The starting design was a nanobody directed at the C-terminal domain of an AMP-binding enzyme from Actinomycetes. All structures and outcomes described here were computed, and none was measured.

Target sequence: MIIRGGENIYPKEIESHIATHPALLESAVVGAAHPTLGEVPVAYVVAHPGDSRTVEEVLAHCSVGLMKVKVPARLIVLESLPRNPIGKIDKPELRRRTAPF

Starting nanobody: QVQLVESGGGSVQAGGSLRLSCAASGSISSFSEMGWFRQAPGKEREGVAALLVVYDEGYYADSVKGRFTVSLDNAKNTVYLQMNSLKPEDTALYYCAAEPPVSTLPKPKGVFDYWGQGTQVTVSA

Co-folded model of the target and the binder:
């Protein structure tokens, strides 16, 4: 759960919406610290091989289907998401590499 | 490559107002953050105001809260800094900076990829 300006934001809602984008293979959403909002959502995404969709197009997809406060403030494209030894996405590692605002 | 060009600097008496502009050579709608920094002679560069592009929401250094407003015009690829109730201590070279949308690694707070050349603001007593 991410708390943005007193609003509860659930990463799974954002991740599920991102999963409907045809260019994106997988995503992980974590909170990033913000001086006045407390936290804001940041998305790490992996595109399908050979897909060159721009960050602008992915952010537009989020803006259409999500309330403004749930749209990721930063979208970062990776070749792969980090995983723990069990094979699940390593969100603690993503949180560690996510710079505050 | 993104180029940032500041304008609107000048000299003004204390209590006056100025509006700085930062024109970008490319689309700014996908950037994560844009901000204004300043550096007075003999001092370290400091953050003044920043804006989360997707929310169009600004945040400010304590020293300028209530006096300065950062805003965005996506159609013009321009970020503004409206400076009201100016004080002599606001005298500095003001820089526009931007963090682009794509990064393979997070950057430290206050580290931006693109910087303008700066515009001088001088506030006389």
């Amino acid at each position: 759960m991410i708390i943005r300006g007193g609003e509860n934001i659930y990463p799974k809602e954002i991740e599920s919406h991102i999963a409907t984008h045809p260019a994106l293979l997988e995503s992980a959403v974590v909170g990033a610290a913000h001086p006045t909002l407390g936290e804001v959502p940041v998305a790490y995404v992996v595109a399908h091989p050979g897909d060159s969709r721009t960050v602008e197009e992915v952010l537009a997809h989020c803006s259409v289907g999500l309330m403004k406060v749930k749209v990721p403030a930063r979208l970062i494209v990776l070749e792969s998401l980090p995983r723990n030894p069990i094979g699940k996405i390593d969100k603690p590692e993503l949180r560690r590499r996510t710079a505050p605002f | 490559q993104v180029q940032l060009v500041e304008s609107g600097g000048g000299s003004v008496q204390a209590g006056g107002s100025l509006r700085l502009s930062c024109a970008a050579s490319g689309s700014i709608s996908s950037f994560s953050e844009m901000g204004w920094f300043r550096q007075a002679p003999g001092k370290e560069r400091e953050g003044v105001a920043a804006l989360l592009v997707v929310y169009d929401e600004g945040y400010y250094a304590d020293s300028v809260k209530g006096r300065f407003t950062v805003s965005l015009d996506n159609a013009k690829n321009t970020v503004y800094l409206q400076m009201n109730s100016l004080k002599p201590e606001d005298t500095a070279l003001y820089y526009c900076a931007a963090e682009p949308p794509v990064s393979t690694l997070p950057k430290p707070k206050g580290v931006f990829d693109y910087w303008g050349q700066g515009t001088q603001v001088t506030v006389s007593a």

Residues are numbered sequentially along each chain, without an antibody numbering scheme. In the starting model, all three CDR loops reached the target. In CDR1, Ser27 and Ser29 hydrogen-bonded to the target's Glu56. In CDR2, Tyr55 lay among the target's Arg4, Val40, Lys68, Val69 and Ala73, while Glu57 formed a salt bridge with Arg4. CDR3 supplied another salt bridge, from Glu99 to the target's Arg74.

## Leu52 to Lys

The first mutant changed Leu52 to Lys in CDR2 and scored below the starting design. Leucine had rested against the target's His34 and Phe101, whereas the mutant could not be placed reliably. A charged side chain was probably a poor partner for those rings.

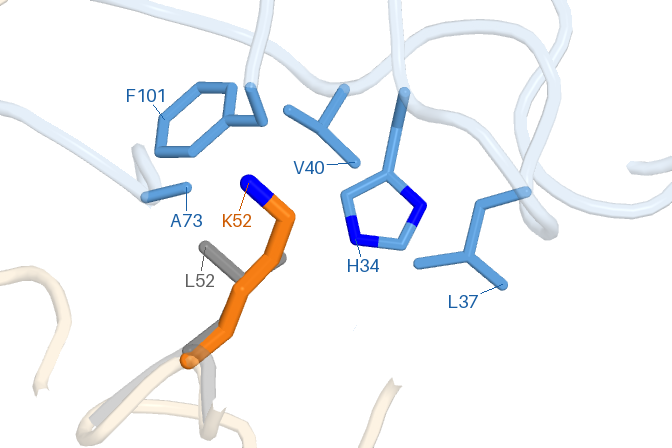
Leu52 to Lys, overlaid on the earlier pose, with the old side chain in gray, the new one in orange, and target residues including His34 and Phe101 in blue. These views use one predicted model apiece and draw its polar contacts as dashes; the text counts only contacts that most of the models share.

## Ser32 to Asn

Changing Ser32 to Asn in CDR1 gave a mutant that scored below the starting design. Serine had sat against the target's Arg74, and with asparagine the binding mode became uncertain. Both are polar, so the extra bulk was a plausible cause.

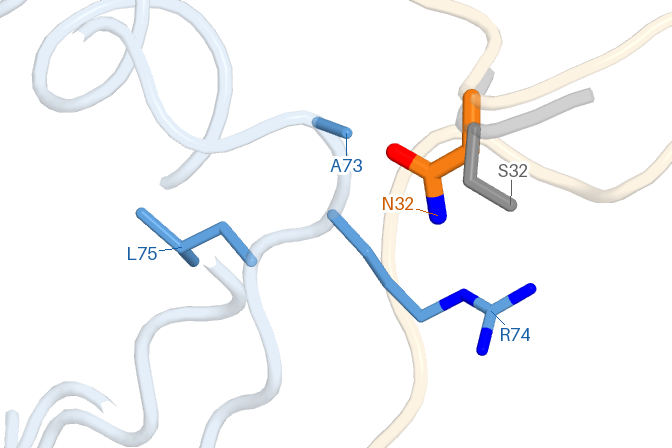
Ser32 to Asn, near the target's Ala73, Arg74 and Leu75.

## Leu52 to Tyr

With Leu52 changed to Tyr, the nanobody scored below the starting design. No dependable model emerged to show whether tyrosine kept leucine's contacts with the target's His34 and Phe101. Together with the lysine result, this suggested a preference for a compact, nonpolar side chain.

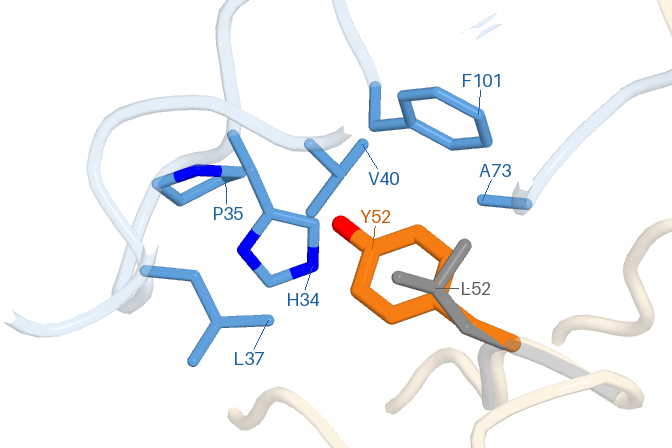
Leu52 to Tyr, overlaid on the earlier pose beside the target's His34, Val40 and Phe101.

## Tyr55 to Thr

The CDR2 edit Tyr55 to Thr scored below the starting design, which remained the current lead. Besides its broad packing, tyrosine had made hydrogen bonds with the target's Lys68 and the backbone of Val71. Threonine was probably too short to span this surface, and the mutant's position was poorly defined.

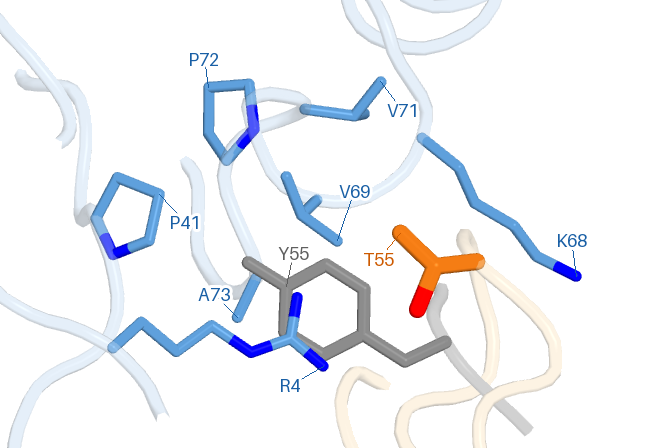
Tyr55 to Thr, with the target's Arg4, Lys68, Val69, Val71 and Ala73.

## Glu33 to Leu and Pro106 to Tyr

This mutant combined Glu33 to Leu in CDR1 with Pro106 to Tyr in CDR3. It scored above the current lead, and both edits were carried forward. Leu33 met the target's Phe101 as glutamate had, but offered the ring a nonpolar partner. Tyr106 only grazed the target's Arg97, on which proline had rested.

Elsewhere, the binder's Leu105 reached the target's Tyr44 and Ile76, and its Lys109 hydrogen-bonded to the backbone of the target's Phe101. The hydrogen bonds to Glu56 and the salt bridge to Arg4 on the target disappeared. Neither edit could be credited alone.

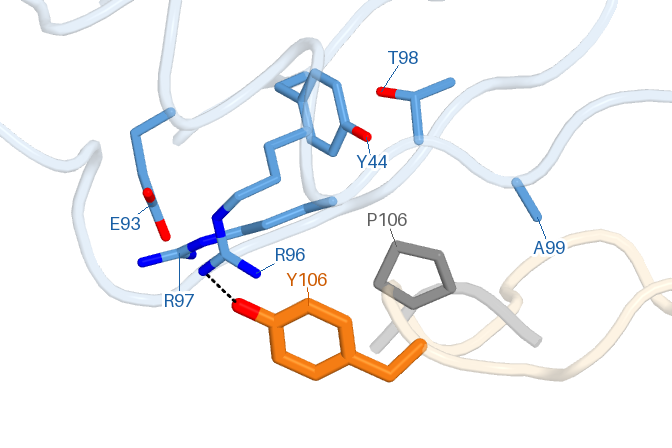
Pro106 to Tyr, with the target's Tyr44, Arg97 and Thr98.

## Ser32 to Leu

A mutant carrying Ser32 to Leu scored far below the current lead. Serine's contact with the target's Arg74 gave way to a complex that could not be modelled with confidence. As with asparagine, the likely difficulty was fitting a larger side chain here.

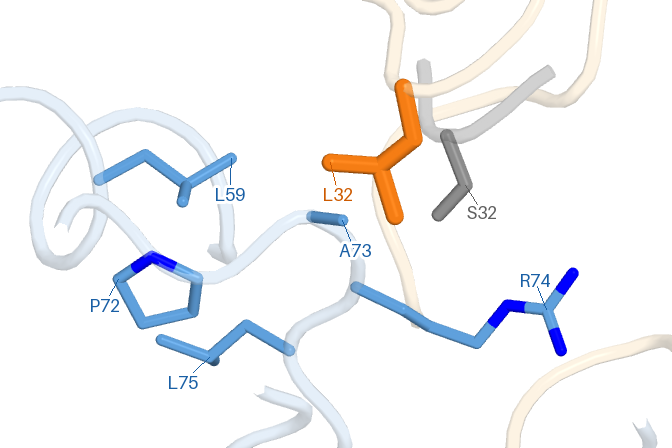
Ser32 to Leu, near the target's Ala73, Arg74 and Leu75.

## Pro101 to Phe

Replacing the binder's Pro101 with Phe in CDR3 scored above the current lead, and the edit was kept. Proline had touched the target's Val55. Phenylalanine instead spread over Leu59, Ala73, Arg74 and Leu75, and formed a backbone-to-backbone hydrogen bond with Leu75. The ring probably covered this largely nonpolar patch better, and removing proline also freed the backbone to pair with the target's strand.

The binder's Ser32 gained a hydrogen bond to the target's Ala73 backbone, its Val102 met Leu75, and its Glu57 met Leu37. Binder residues Ser30 and Leu105 lost their packing.

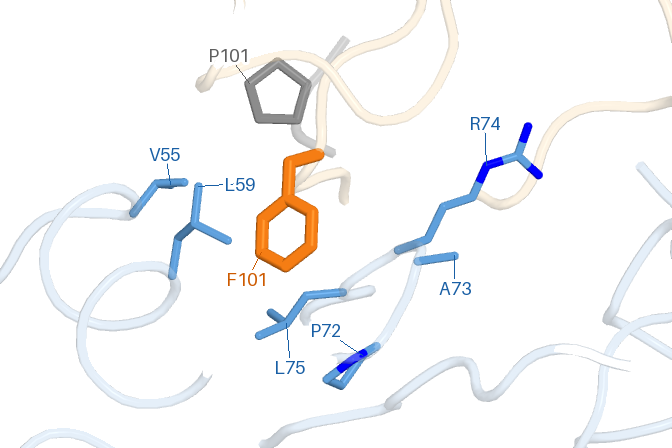
The binder's Pro101 to Phe, with the target's Val55, Leu59, Ala73, Arg74 and Leu75.

## Val54 to Glu

Val54 to Glu, in CDR2, scored far below the current lead. Valine had lain against the target's Val71, but glutamate made no lasting contact and the nanobody sat differently. The cost of burying a charge against a nonpolar residue may have disfavored the earlier arrangement.

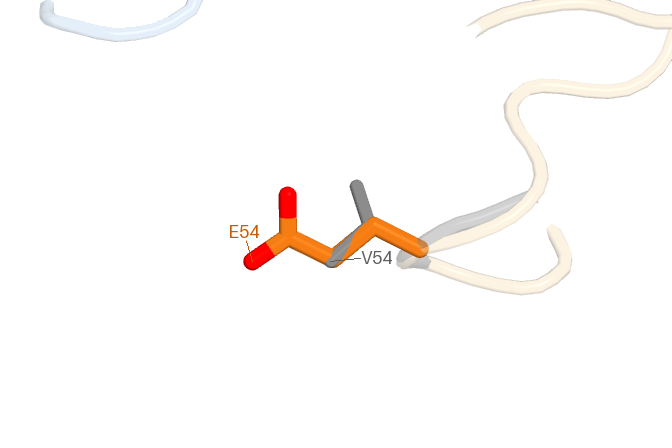
Val54 to Glu, with the old binder overlaid on the new pose and no target residue near enough to be drawn.

## Leu33 to Tyr

When Leu33 was changed to Tyr, the mutant scored far below the current lead. Leucine had pressed against the target's Phe101, while tyrosine left the complex without a clear geometry. Aromatic rings can pair well, but this one may have been too wide and rigid for the space.

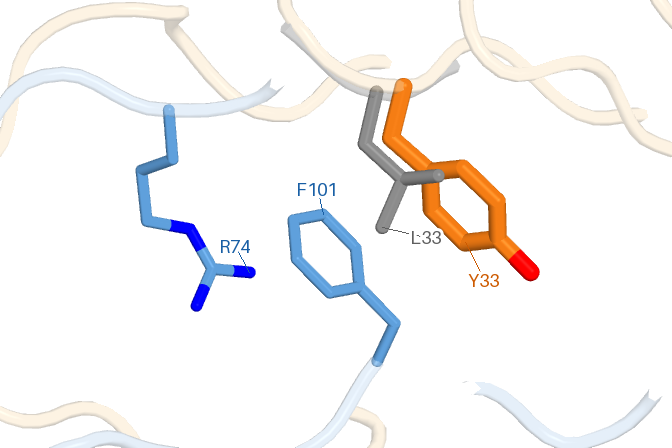
Leu33 to Tyr, beside the target's Arg74 and Phe101.

## Glu57 to Gly and Lys109 to Thr

Together, Glu57 to Gly in CDR2 and Lys109 to Thr in CDR3 scored below the current lead. Glycine gave up glutamate's contact with the target's Leu37, and threonine touched the target's Pro100 where lysine had touched its Phe101. The binder's Ser32 also lost its hydrogen bond, and its Tyr106 left the target's Thr98.

New packing by the binder's Leu52 and a hydrogen bond from its Tyr55 to the target's Arg4 evidently did not compensate. The two edits' effects could not be separated.

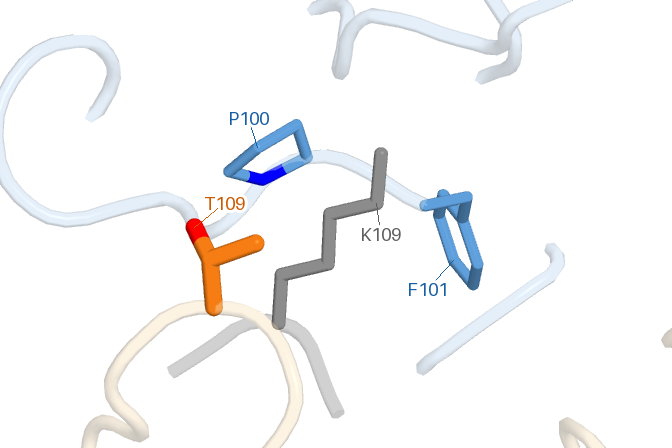
Lys109 to Thr, beside the target's Pro100 and Phe101.

## Leu105 to Arg

The mutant with Leu105 to Arg in CDR3 scored above the current lead and took its place. Both side chains merely brushed the target's Ile76, so direct contact did not explain the gain. The neighboring Tyr106, however, left the target's Thr98 and settled against Tyr44, Leu78 and Leu94. Arginine may have suited a mostly exposed position while letting the loop seat that ring better.

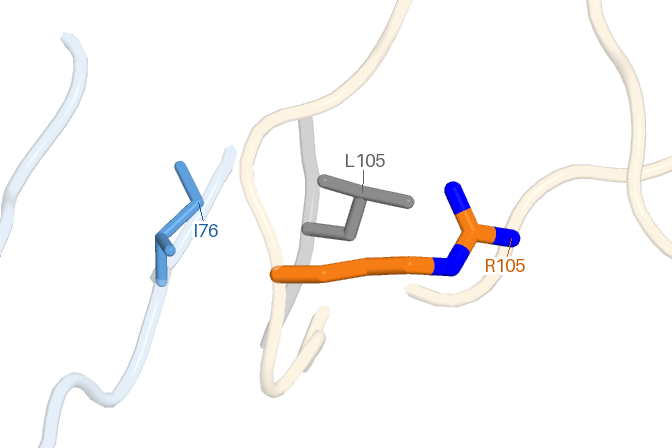
Leu105 to Arg, near the target's Ile76.

## Lys107 to Ser

Shortening Lys107 to Ser in CDR3 scored below the current lead. Lysine had lain against the target's Arg74, whereas serine only skimmed Ala99, and the binder's Tyr106 lost the target's Leu94. Lysine's long hydrocarbon stem may have helped support the loop despite the like charge nearby.

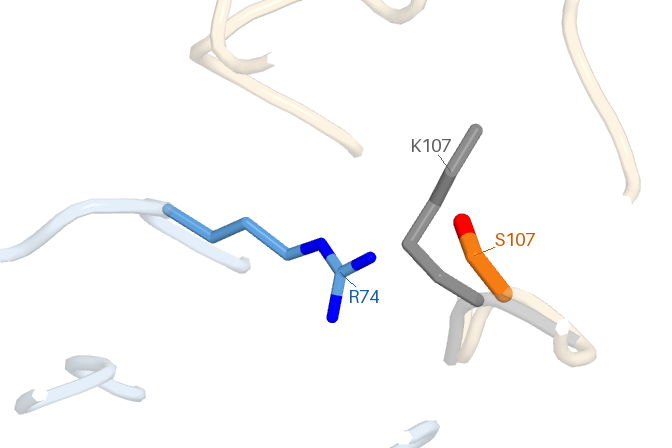
Lys107 to Ser, near the target's Arg74.

## Glu99 to Ser

Next came Glu99 to Ser in CDR3, which scored below the current lead. Glutamate had both packed and formed a salt bridge with the target's Arg74; serine held no stable contact. The binder's Tyr106 gained a hydrogen bond to the target's Arg97 but lost Leu94. The missing charge pair was the simplest explanation.

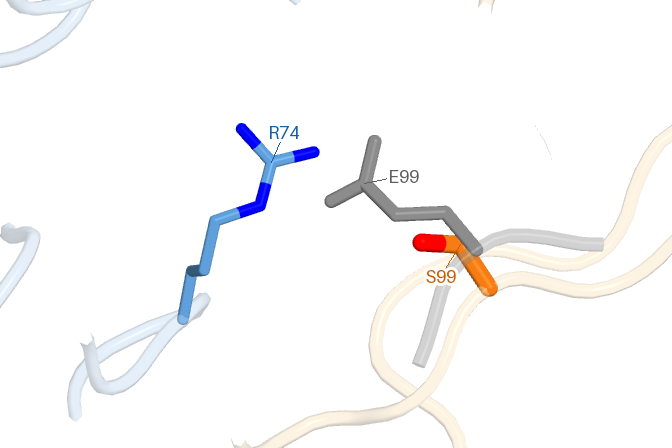
Glu99 to Ser, near the target's Arg74.

## Phe101 to Tyr

Changing the binder's Phe101 to Tyr scored about level with the current lead, so phenylalanine stayed. Tyrosine preserved the ring's contacts and the backbone pairing, added the target's Val55 and Pro72, and hydrogen-bonded to the Pro72 backbone. Meanwhile, the binder's Ser32 lost its hydrogen bond to the target's Ala73, which may have offset those gains.

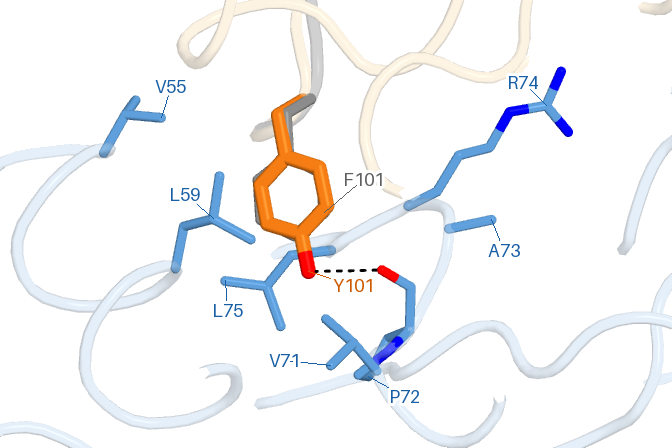
The binder's Phe101 to Tyr, with the target's Val55, Leu59, Pro72 and Leu75.

## Leu33 to Met

Leu33 to Met scored much the same as the current lead and was not kept. Methionine retained leucine's contact with the target's Phe101, although the binder's Tyr59 lost touch with that ring. A flexible, nonpolar chain apparently fitted where tyrosine had not.

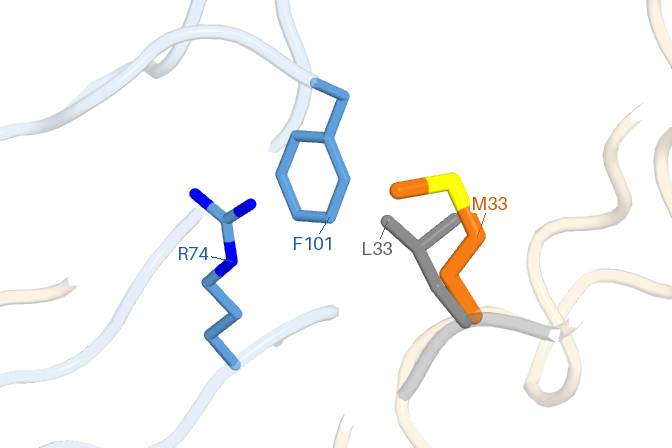
Leu33 to Met, beside the target's Arg74 and Phe101.

## Tyr55 to Trp and Val102 to Ile

Pairing Tyr55 to Trp in CDR2 with Val102 to Ile in CDR3 scored below the current lead. Tryptophan kept tyrosine's packing and added the target's Leu37 and Pro41, but its hydrogen bond went to the backbone of Lys68 instead of Val71. Isoleucine added the target's Val58 to valine's contacts with Val55 and Leu75. The wider contact did not explain the decline, and neither edit could be singled out.

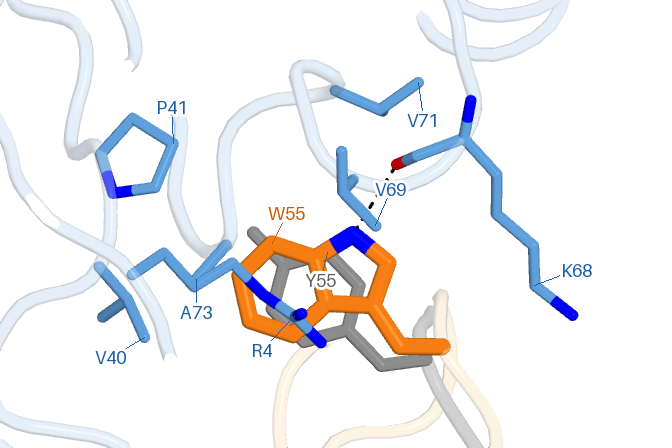
Tyr55 to Trp, with the target's Arg4, Val40, Pro41, Lys68 and Val71.

## Tyr55 to Gly

With Tyr55 to Gly, the mutant scored far below the current lead and had no reliable placement. Glycine removed both the ring that had covered the target's Val40, Val69 and their neighbors and the hydroxyl available to the Val71 backbone. As with threonine, that surface was probably left unfilled.

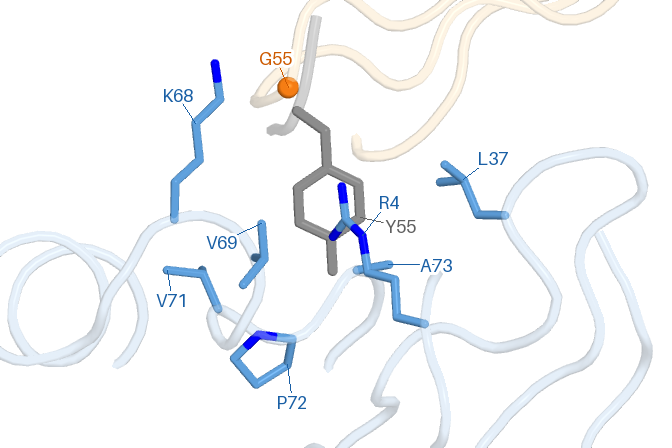
Tyr55 to Gly, overlaid on the earlier pose with the target's Arg4, Lys68, Val69 and Val71.

## The final design

The best design carried Glu33 to Leu, Pro101 to Phe, Leu105 to Arg and Pro106 to Tyr. It scored far above the starting design, and its interface was predicted with confidence.

Final nanobody: QVQLVESGGGSVQAGGSLRLSCAASGSISSFSLMGWFRQAPGKEREGVAALLVVYDEGYYADSVKGRFTVSLDNAKNTVYLQMNSLKPEDTALYYCAAEPFVSTRYKPKGVFDYWGQGTQVTVSA

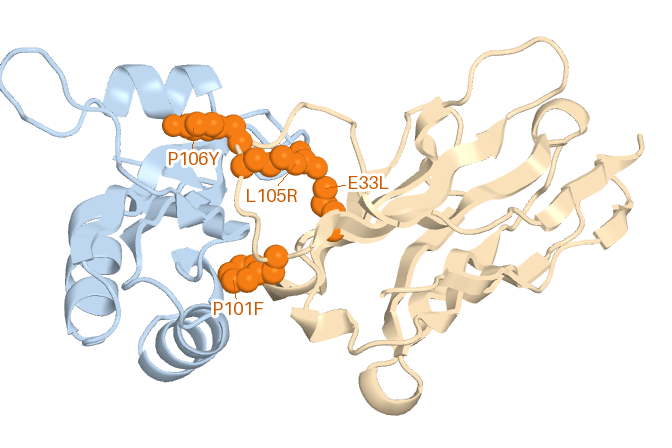
The whole final complex, with the target in pale blue, the binder in pale orange, and side chains that differ from the start as orange spheres.

The predictions favored a binder that paired its backbone with the target's strand at Leu75 and Val77, here through CDR3 residues Phe101 and Ser103. They favored an aromatic ring at binder position 101, over the target's Leu59 and Leu75, and tyrosine at 55, near the target's Val40 and Val69. The binder's Tyr106 covered the patch at the target's Tyr44, Leu78 and Leu94, although its contribution was never isolated.

Around these rings, the predictions favored leucine or methionine at binder position 33, leucine at 52, valine at 54 and a small serine at 32. Glu99 and Lys107 were preferred beside the target's Arg74, and arginine over leucine at 105. The changes to avoid were added bulk at 32, tyrosine at 33 or 52, charge at 52 or 54, and short side chains at 55, 99 or 107.